Side chains and the predicted fit of a three-helix minibinder on a phage tail protein

The surface covered by this binder has two characters. One part is a helix with a greasy face edged by acidic side chains and an arginine; the other is a loop rich in acidic residues, with small nonpolar residues and a proline between them. The target is a phage tail protein from Streptomyces, and the binder is a 78-residue minibinder. Everything said here about structure, contacts and ranking comes from computation, and none of it has been measured in the laboratory.

Target sequence: MMLPDAVTTDFDPAMWDDRQLQRDIDRYITRQARPMRPDVFAVILDRTAPEQLPAIVWHAWRRRVVPTDTIGEHLGMAFAHCARPGELLTQQRWLTLFGAVGFRIDGEPADRPDKPTRLYRACLPEHTRRMSWTPSLRVAHAYAAGEGHHQPGADRIYTTTVQPQHVLAINDAVLANPDETEWIVDPRHLDIHQHEGNPS
Starting binder sequence: PTPEEREALVERFRRARRISEGLRNLIAGRPIDSGPAGPLSPEDRAFVESVRSLSLLELSAFHDADLAEAKRVKALMR

In the starting model, helices 1 and 3 of the binder made nearly all the contacts. On helix 1, V10 and F13 rested on target P178, R17 lay against A176, and R24 paired with D46. The backbone of I27 hydrogen-bonded to R47. On helix 3, L56 sat among target residues L3, V7, D39 and V43, H63 reached D46, K71 paired with E108, and K74 paired with D172. R78, at the end of the chain, also paired with D172. Each variant below carried two edits and was compared with the reference, meaning the best design up to that point.

The first variant combined R14K and R30E, and it ranked far lower than the reference, which stayed in place. Both arginines had touched the target only lightly, R14 at P178 on helix 1 and R30 at D46 from a loop. The model gave no reliable placement for the variant, so its new contacts cannot be read. E30 would have brought a negative charge toward acidic D46, a likely handicap, though R14K may have contributed.

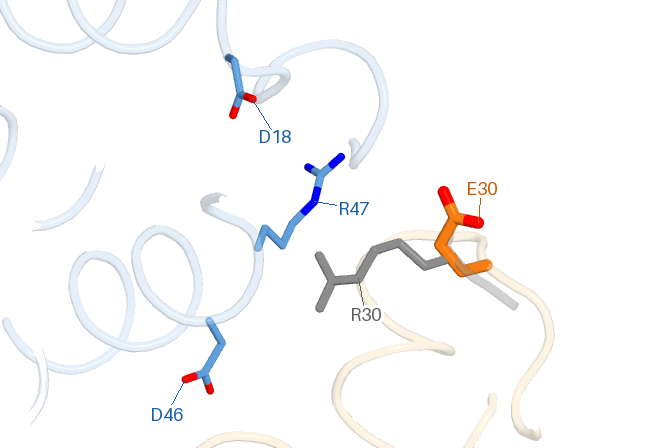
R30E on the binder, with the old side chain in gray, the new one in orange and target residues D18, D46 and R47 in blue. These views use one predicted model apiece and draw its polar contacts as dashes; the text goes by what most predictions agree on, which may be fewer bonds.

Next came L59F with A70Y, both on helix 3. Predicted affinity fell by a large margin, and the reference was kept. L59 had no lasting contact with the target, and A70 only grazed A173. Both edits added bulk, and crowding is a plausible cause, but without a dependable pose it remains a guess.

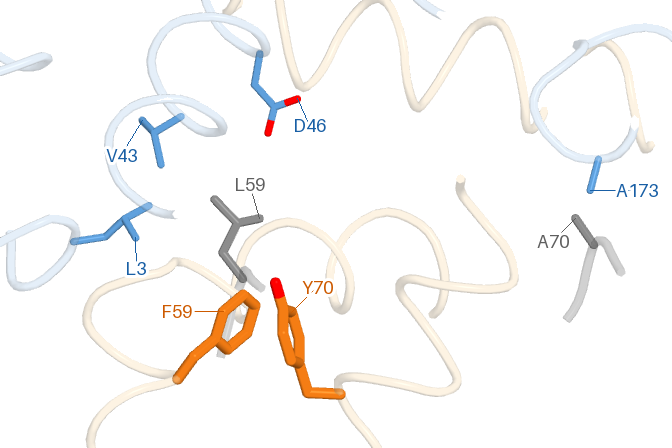
L59F and A70Y, with the variant laid onto the earlier design's pose and target residues L3, V43, D46 and A173 shown.

A28E and K74F were then tried together, and computed binding went down sharply; the reference did not change. A28 had sat lightly beside D46 and R47. K74 had done much more, pairing with D172, hydrogen-bonding to the backbone of P178 and E180, and lying against A173. Phenylalanine has no charge to offer this acidic loop, which probably hurt, although A28E could share the blame and the modelled interface was too uncertain to inspect.

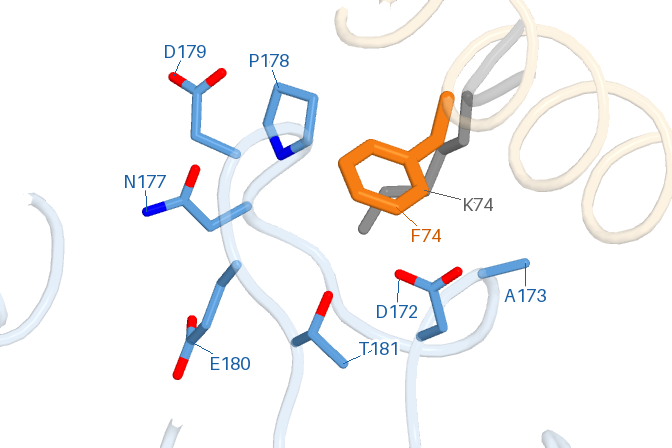
K74F, with the variant laid onto the earlier design's pose and target residues D172, A173, N177, P178, D179, E180 and T181 shown.

The variant with V10E and D64R ranked far higher and became the new reference, so both edits were carried forward. The binder shifted on the target. R17 now hydrogen-bonded to the backbone of V174, R24 to H81, and P36 lay on A176, while the R6 pairing with D179 and the H63 bond to D46 were lost. E10 ended up near D179, a like charge that should not help by itself. R64 lightly touched D39 and A42, and swapping an acid for a base beside an acidic residue is the more natural source of the gain, but the edits were never separated.

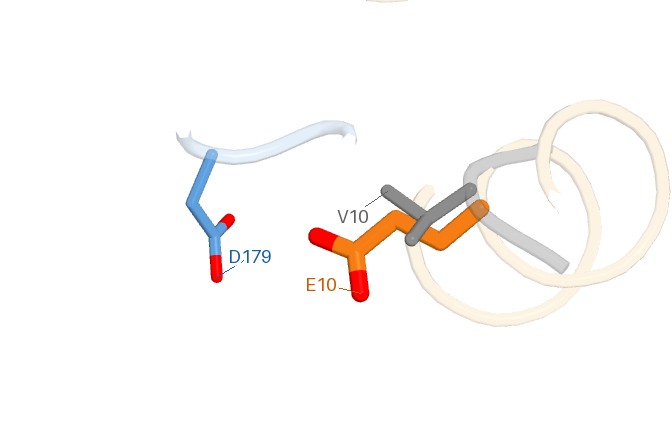
V10E, with the old binder laid onto the new pose and target residue D179 shown.

L56Q and L57H, neighbors on helix 3, came next. Together they were computed to be unfavorable, by a clear but not extreme margin, and were not kept. L56 had rested on V43 and R47, and Q56 held on only to R47. L57 had covered V7 and D39, and H57 kept only D39. Polar side chains probably suit the valines here less well than leucine does.

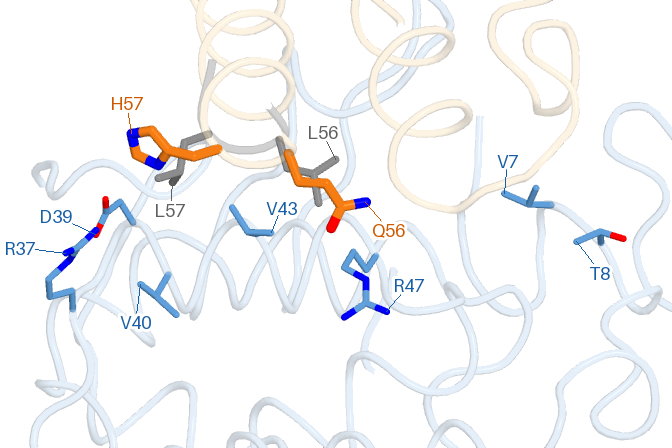
L57H and L56Q, with target residues V7, T8, R37, D39, V40, V43 and R47 shown.

With R14L and R24A, predicted affinity was essentially unchanged, and the reference stood. L14 still lay against P178, as R14 had. A24 lost a great deal on paper: the pairing with D46 and the hydrogen bonds to H81 and the backbone of L45. The contacts do not explain why so little changed; perhaps one edit offset the other.

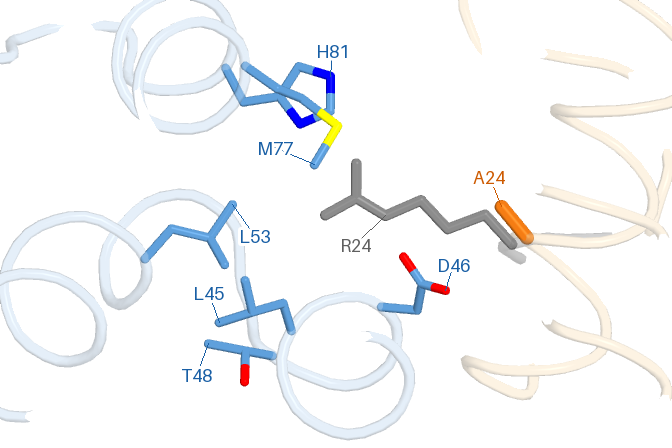
R24A, with target residues L45, D46, T48, L53, M77 and H81 shown.

R17I and L57V followed, and this variant ranked far lower, leaving the reference as it was. R17 had hydrogen-bonded to the backbone of A173 and V174 while lying on A176; I17 kept only the contact with A176. V57 still met D39 but no longer reached V7. Isoleucine cannot replace arginine's hydrogen bonds, a likely part of the loss, with the shorter side chain at 57 a possible second part.

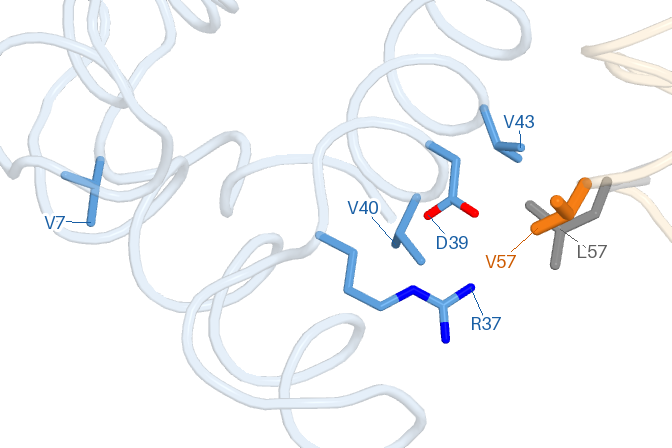
L57V, with target residues V7, R37, D39, V40 and V43 shown.

For R14E with M77E, computed binding dropped steeply, and neither edit was retained. R14 had lain against P178, and M77 had brushed the same proline from helix 3. The prediction no longer placed the binder dependably. Two new negative charges near a loop containing D172, D179 and E180 would be expected to cause repulsion, even though the reference already tolerated E10.

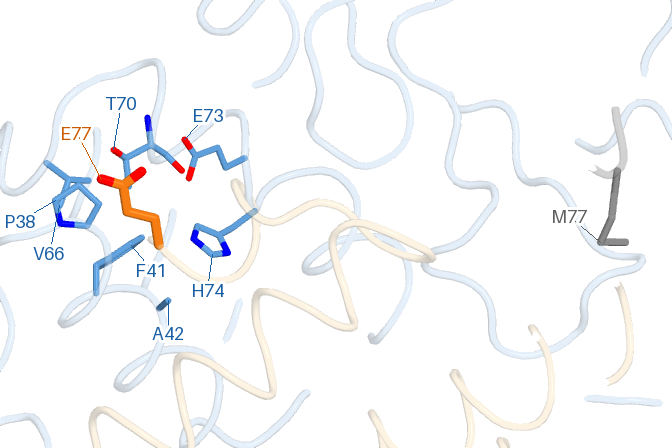
M77E, with the variant laid onto the earlier design's pose and target residues P38, F41, A42, V66, T70, E73 and H74 shown.

F13M and R17Y, both on helix 1, were also computed to be strongly unfavorable, so the reference remained. F13 had covered A173 and P178, and M13 kept only P178. Y17 stayed against A176 but lost both backbone hydrogen bonds made by R17. R6 regained its pairing with D179, which evidently did not compensate. The lost hydrogen bonds probably mattered, though the share due to F13M is unknown.

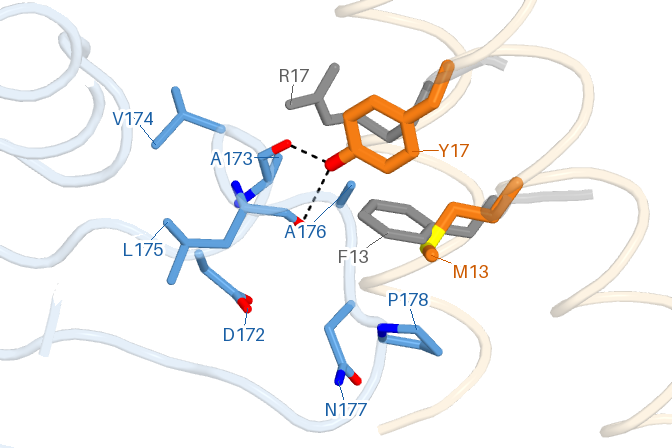
R17Y and F13M, with target residues D172, A173, V174, L175, A176, N177 and P178 shown.

S60Q and L67N on helix 3 gave a variant that ranked far below the reference, and it was set aside. S60 had hydrogen-bonded to D46, while L67 had only skimmed A173. Glutamine can also hydrogen-bond, but it is considerably larger than serine, so limited space is a possible reason. No trustworthy interface was available to test that idea.

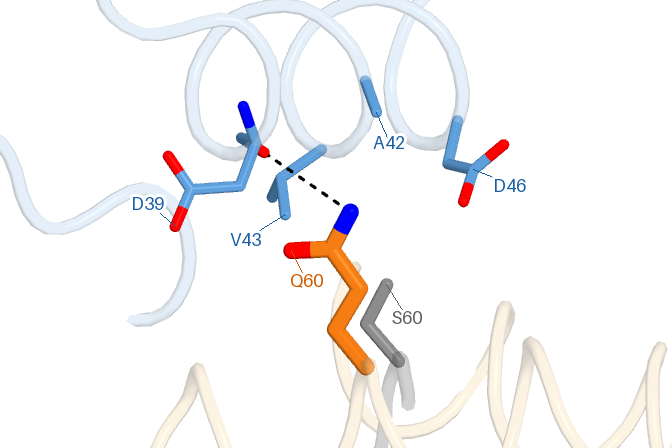
S60Q, with target residues D39, A42, V43 and D46 shown.

The pairing of R14Q and L56A brought a large fall in predicted affinity, and the reference was unchanged. Q14 exchanged its contact with P178 for a hydrogen bond to the backbone of A176. A56 was left with only a faint touch on V43 and R47, where L56 had rested firmly. R17 also lost its bond to the backbone of A173. The smaller nonpolar surface at 56 is a reasonable suspect, with R14Q not excluded.

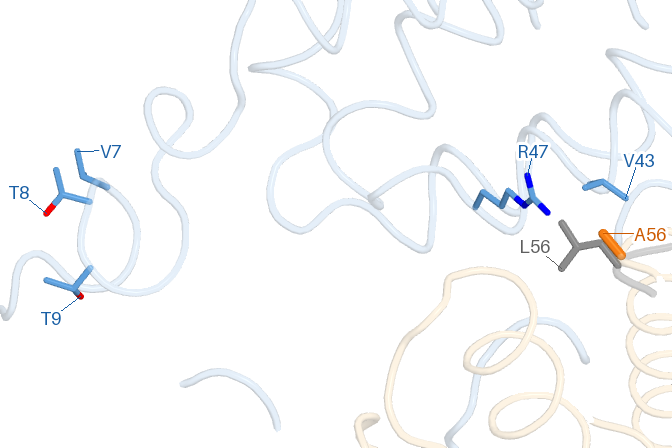
L56A, with target residues V7, T8, T9, V43 and R47 shown.

F13Q and S60A were then combined, and the variant ranked far lower; the reference held. The edits removed the aromatic ring over A173 and P178 and the hydroxyl that had bonded to D46. With the binder's position left unresolved, the two losses cannot be weighed against each other, but each took away a chemical feature that its site had been using.

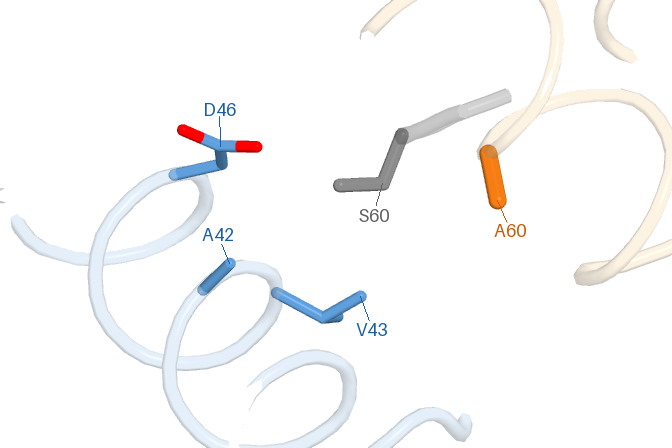
S60A, with the variant laid onto the earlier design's pose and target residues A42, V43 and D46 shown.

L56K with A70L was likewise computed to be far less favorable and was not adopted. K56 left V43 and R47 and settled instead on P13 and A14. L70 touched A173 as lightly as A70 had. H63 gained a hydrogen bond to D46, but R24 lost the one to H81. A charged side chain is a doubtful match for V43, and lysine would also be repelled by R47.

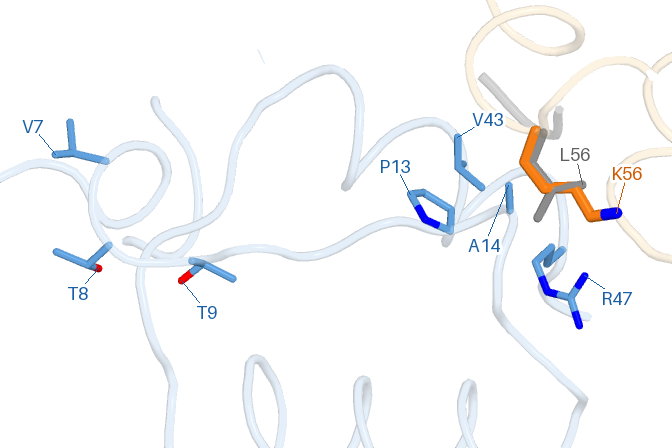
L56K, with target residues V7, T8, T9, P13, A14, V43 and R47 shown.

In the variant with F13V and R24I, computed binding again went down greatly, and the reference was retained. V13 offers less surface than phenylalanine for A173 and P178, and I24 cannot pair with D46. The model was unsure where this binder sat. Since R24A had passed with little change alongside R14L, losing the arginine's charge may not be the whole story, and F13V is a credible contributor.

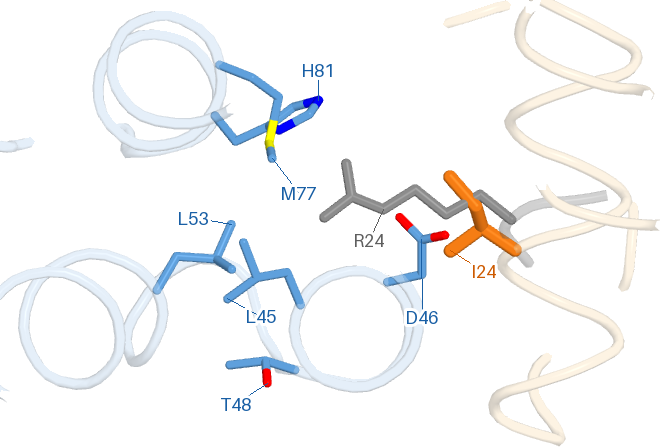
R24I, with the variant laid onto the earlier design's pose and target residues L45, D46, T48, L53, M77 and H81 shown.

A70G and K74F came together next, and predicted affinity fell far below that of the reference, which stayed. K74 had still been pairing with D172 and hydrogen-bonding to the backbone of P178 and E180. Phenylalanine again removed the positive charge facing these acids, the likelier problem. Glycine at 70 may also have loosened helix 3, and the uncertain pose does not tell the two apart.

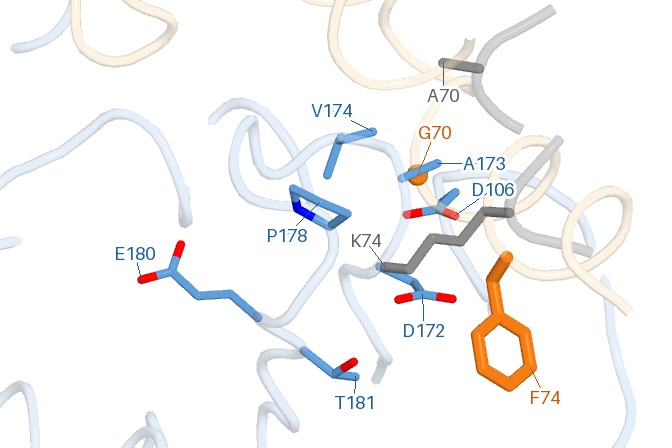
K74F and A70G, with the variant laid onto the earlier design's pose and target residues D106, D172, A173, V174, P178, E180 and T181 shown.

R64G and A70S formed another variant that ranked far lower, so R64 and A70 were kept. R64 had made only light contact with D39 and A42, and A70 with A173. Glycine removed the positive charge near D39, which fits the earlier gain when D64R arrived with V10E. The binding position was not predicted with confidence, and A70S may have played a part.

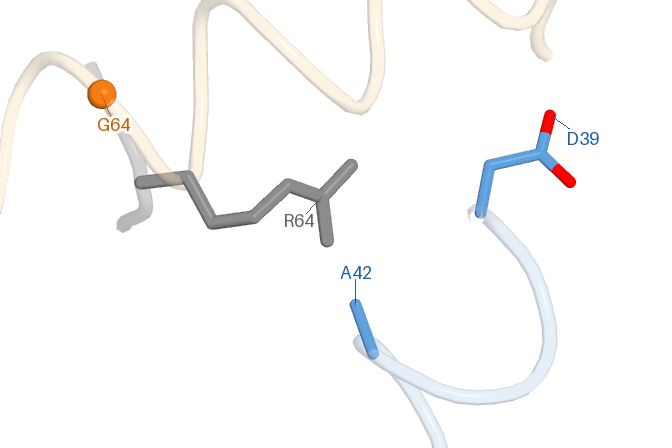
R64G, with target residues D39 and A42 shown.

R17Y returned, this time with R24S, and the pair was computed to be highly unfavorable; the reference did not move. Y17 kept a hydrogen bond to the backbone of V174 and spread over V174, L175 and A176, but lost the bond to A173. S24 barely met D46 and made none of R24's former polar contacts. The loss of two positive charges beside an acidic surface is a likely reason.

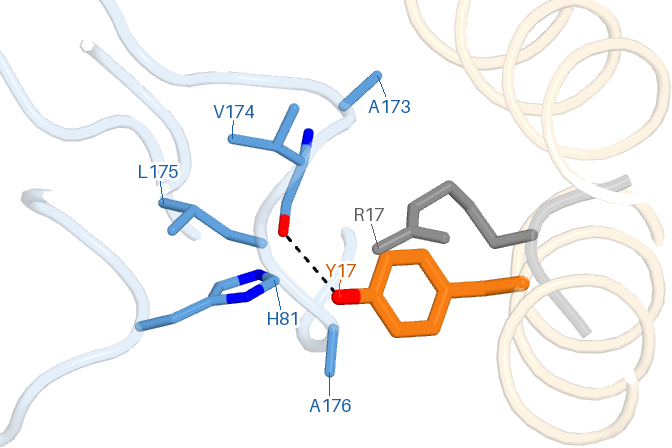
R17Y, with target residues H81, A173, V174, L175 and A176 shown.

L23V and D66A gave a variant that ranked higher, a plain gain, and it became the new reference with both edits carried forward. Neither position touched the target before or after. The one notable change was elsewhere: H63 regained a hydrogen bond to D46. The contacts do not show how the edits brought this about, or which of them mattered.

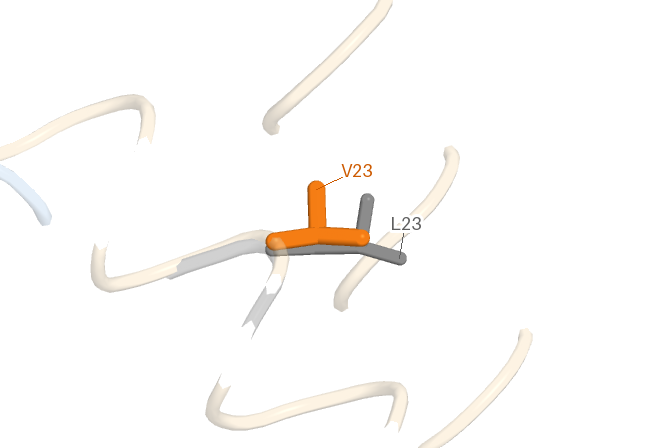
L23V, where no target residue is close enough to be drawn.

That variant was the best design overall, ranking far above the start. It carries V10E, L23V, D64R and D66A. In its model, R64 hydrogen-bonds to the backbone of A42 and pairs with D46, which S60 and H63 also contact.

Best binder sequence: PTPEEREALEERFRRARRISEGVRNLIAGRPIDSGPAGPLSPEDRAFVESVRSLSLLELSAFHRAALAEAKRVKALMR

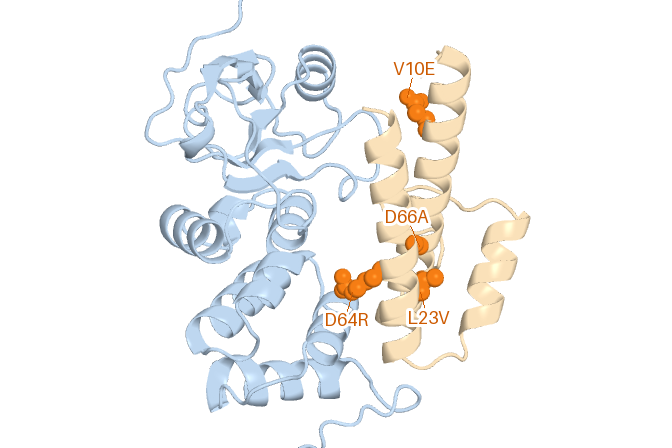
The whole final complex, with the target in pale blue, the binder in pale orange and the side chains that differ from the start as orange spheres.

Taken together, the predictions favor a binder that meets this target's acids with positive charge and its small nonpolar patches with well-fitted greasy side chains. Against the loop from D172 to T181, position 17 favors arginine: isoleucine and tyrosine both came with large losses, and both gave up the hydrogen bond to the backbone of A173. Position 74 favors lysine, since phenylalanine did badly with two different partners. K71 and R78 make similar charge pairings, but they were never varied. Position 13 favors phenylalanine over methionine, glutamine or valine, and position 14 seems to accept leucine as well as arginine.

Along the helix from D39 to R47, positions 56 and 57 favor leucine, because polar, charged or smaller replacements all accompanied losses. Serine suits position 60 better than glutamine or alanine did, and arginine looks useful at 64. R24 makes attractive contacts, yet its importance is unsettled. Position 70 is best left as alanine, as four replacements all appeared in poor variants. The things to avoid are added acids near the target's own acids, with E10 as a tolerated exception, and the loss of positive charge at 17, 64 or 74. Because the edits always came in pairs, these are preferences drawn from predictions, and testing the edits singly would be the natural way to firm them up.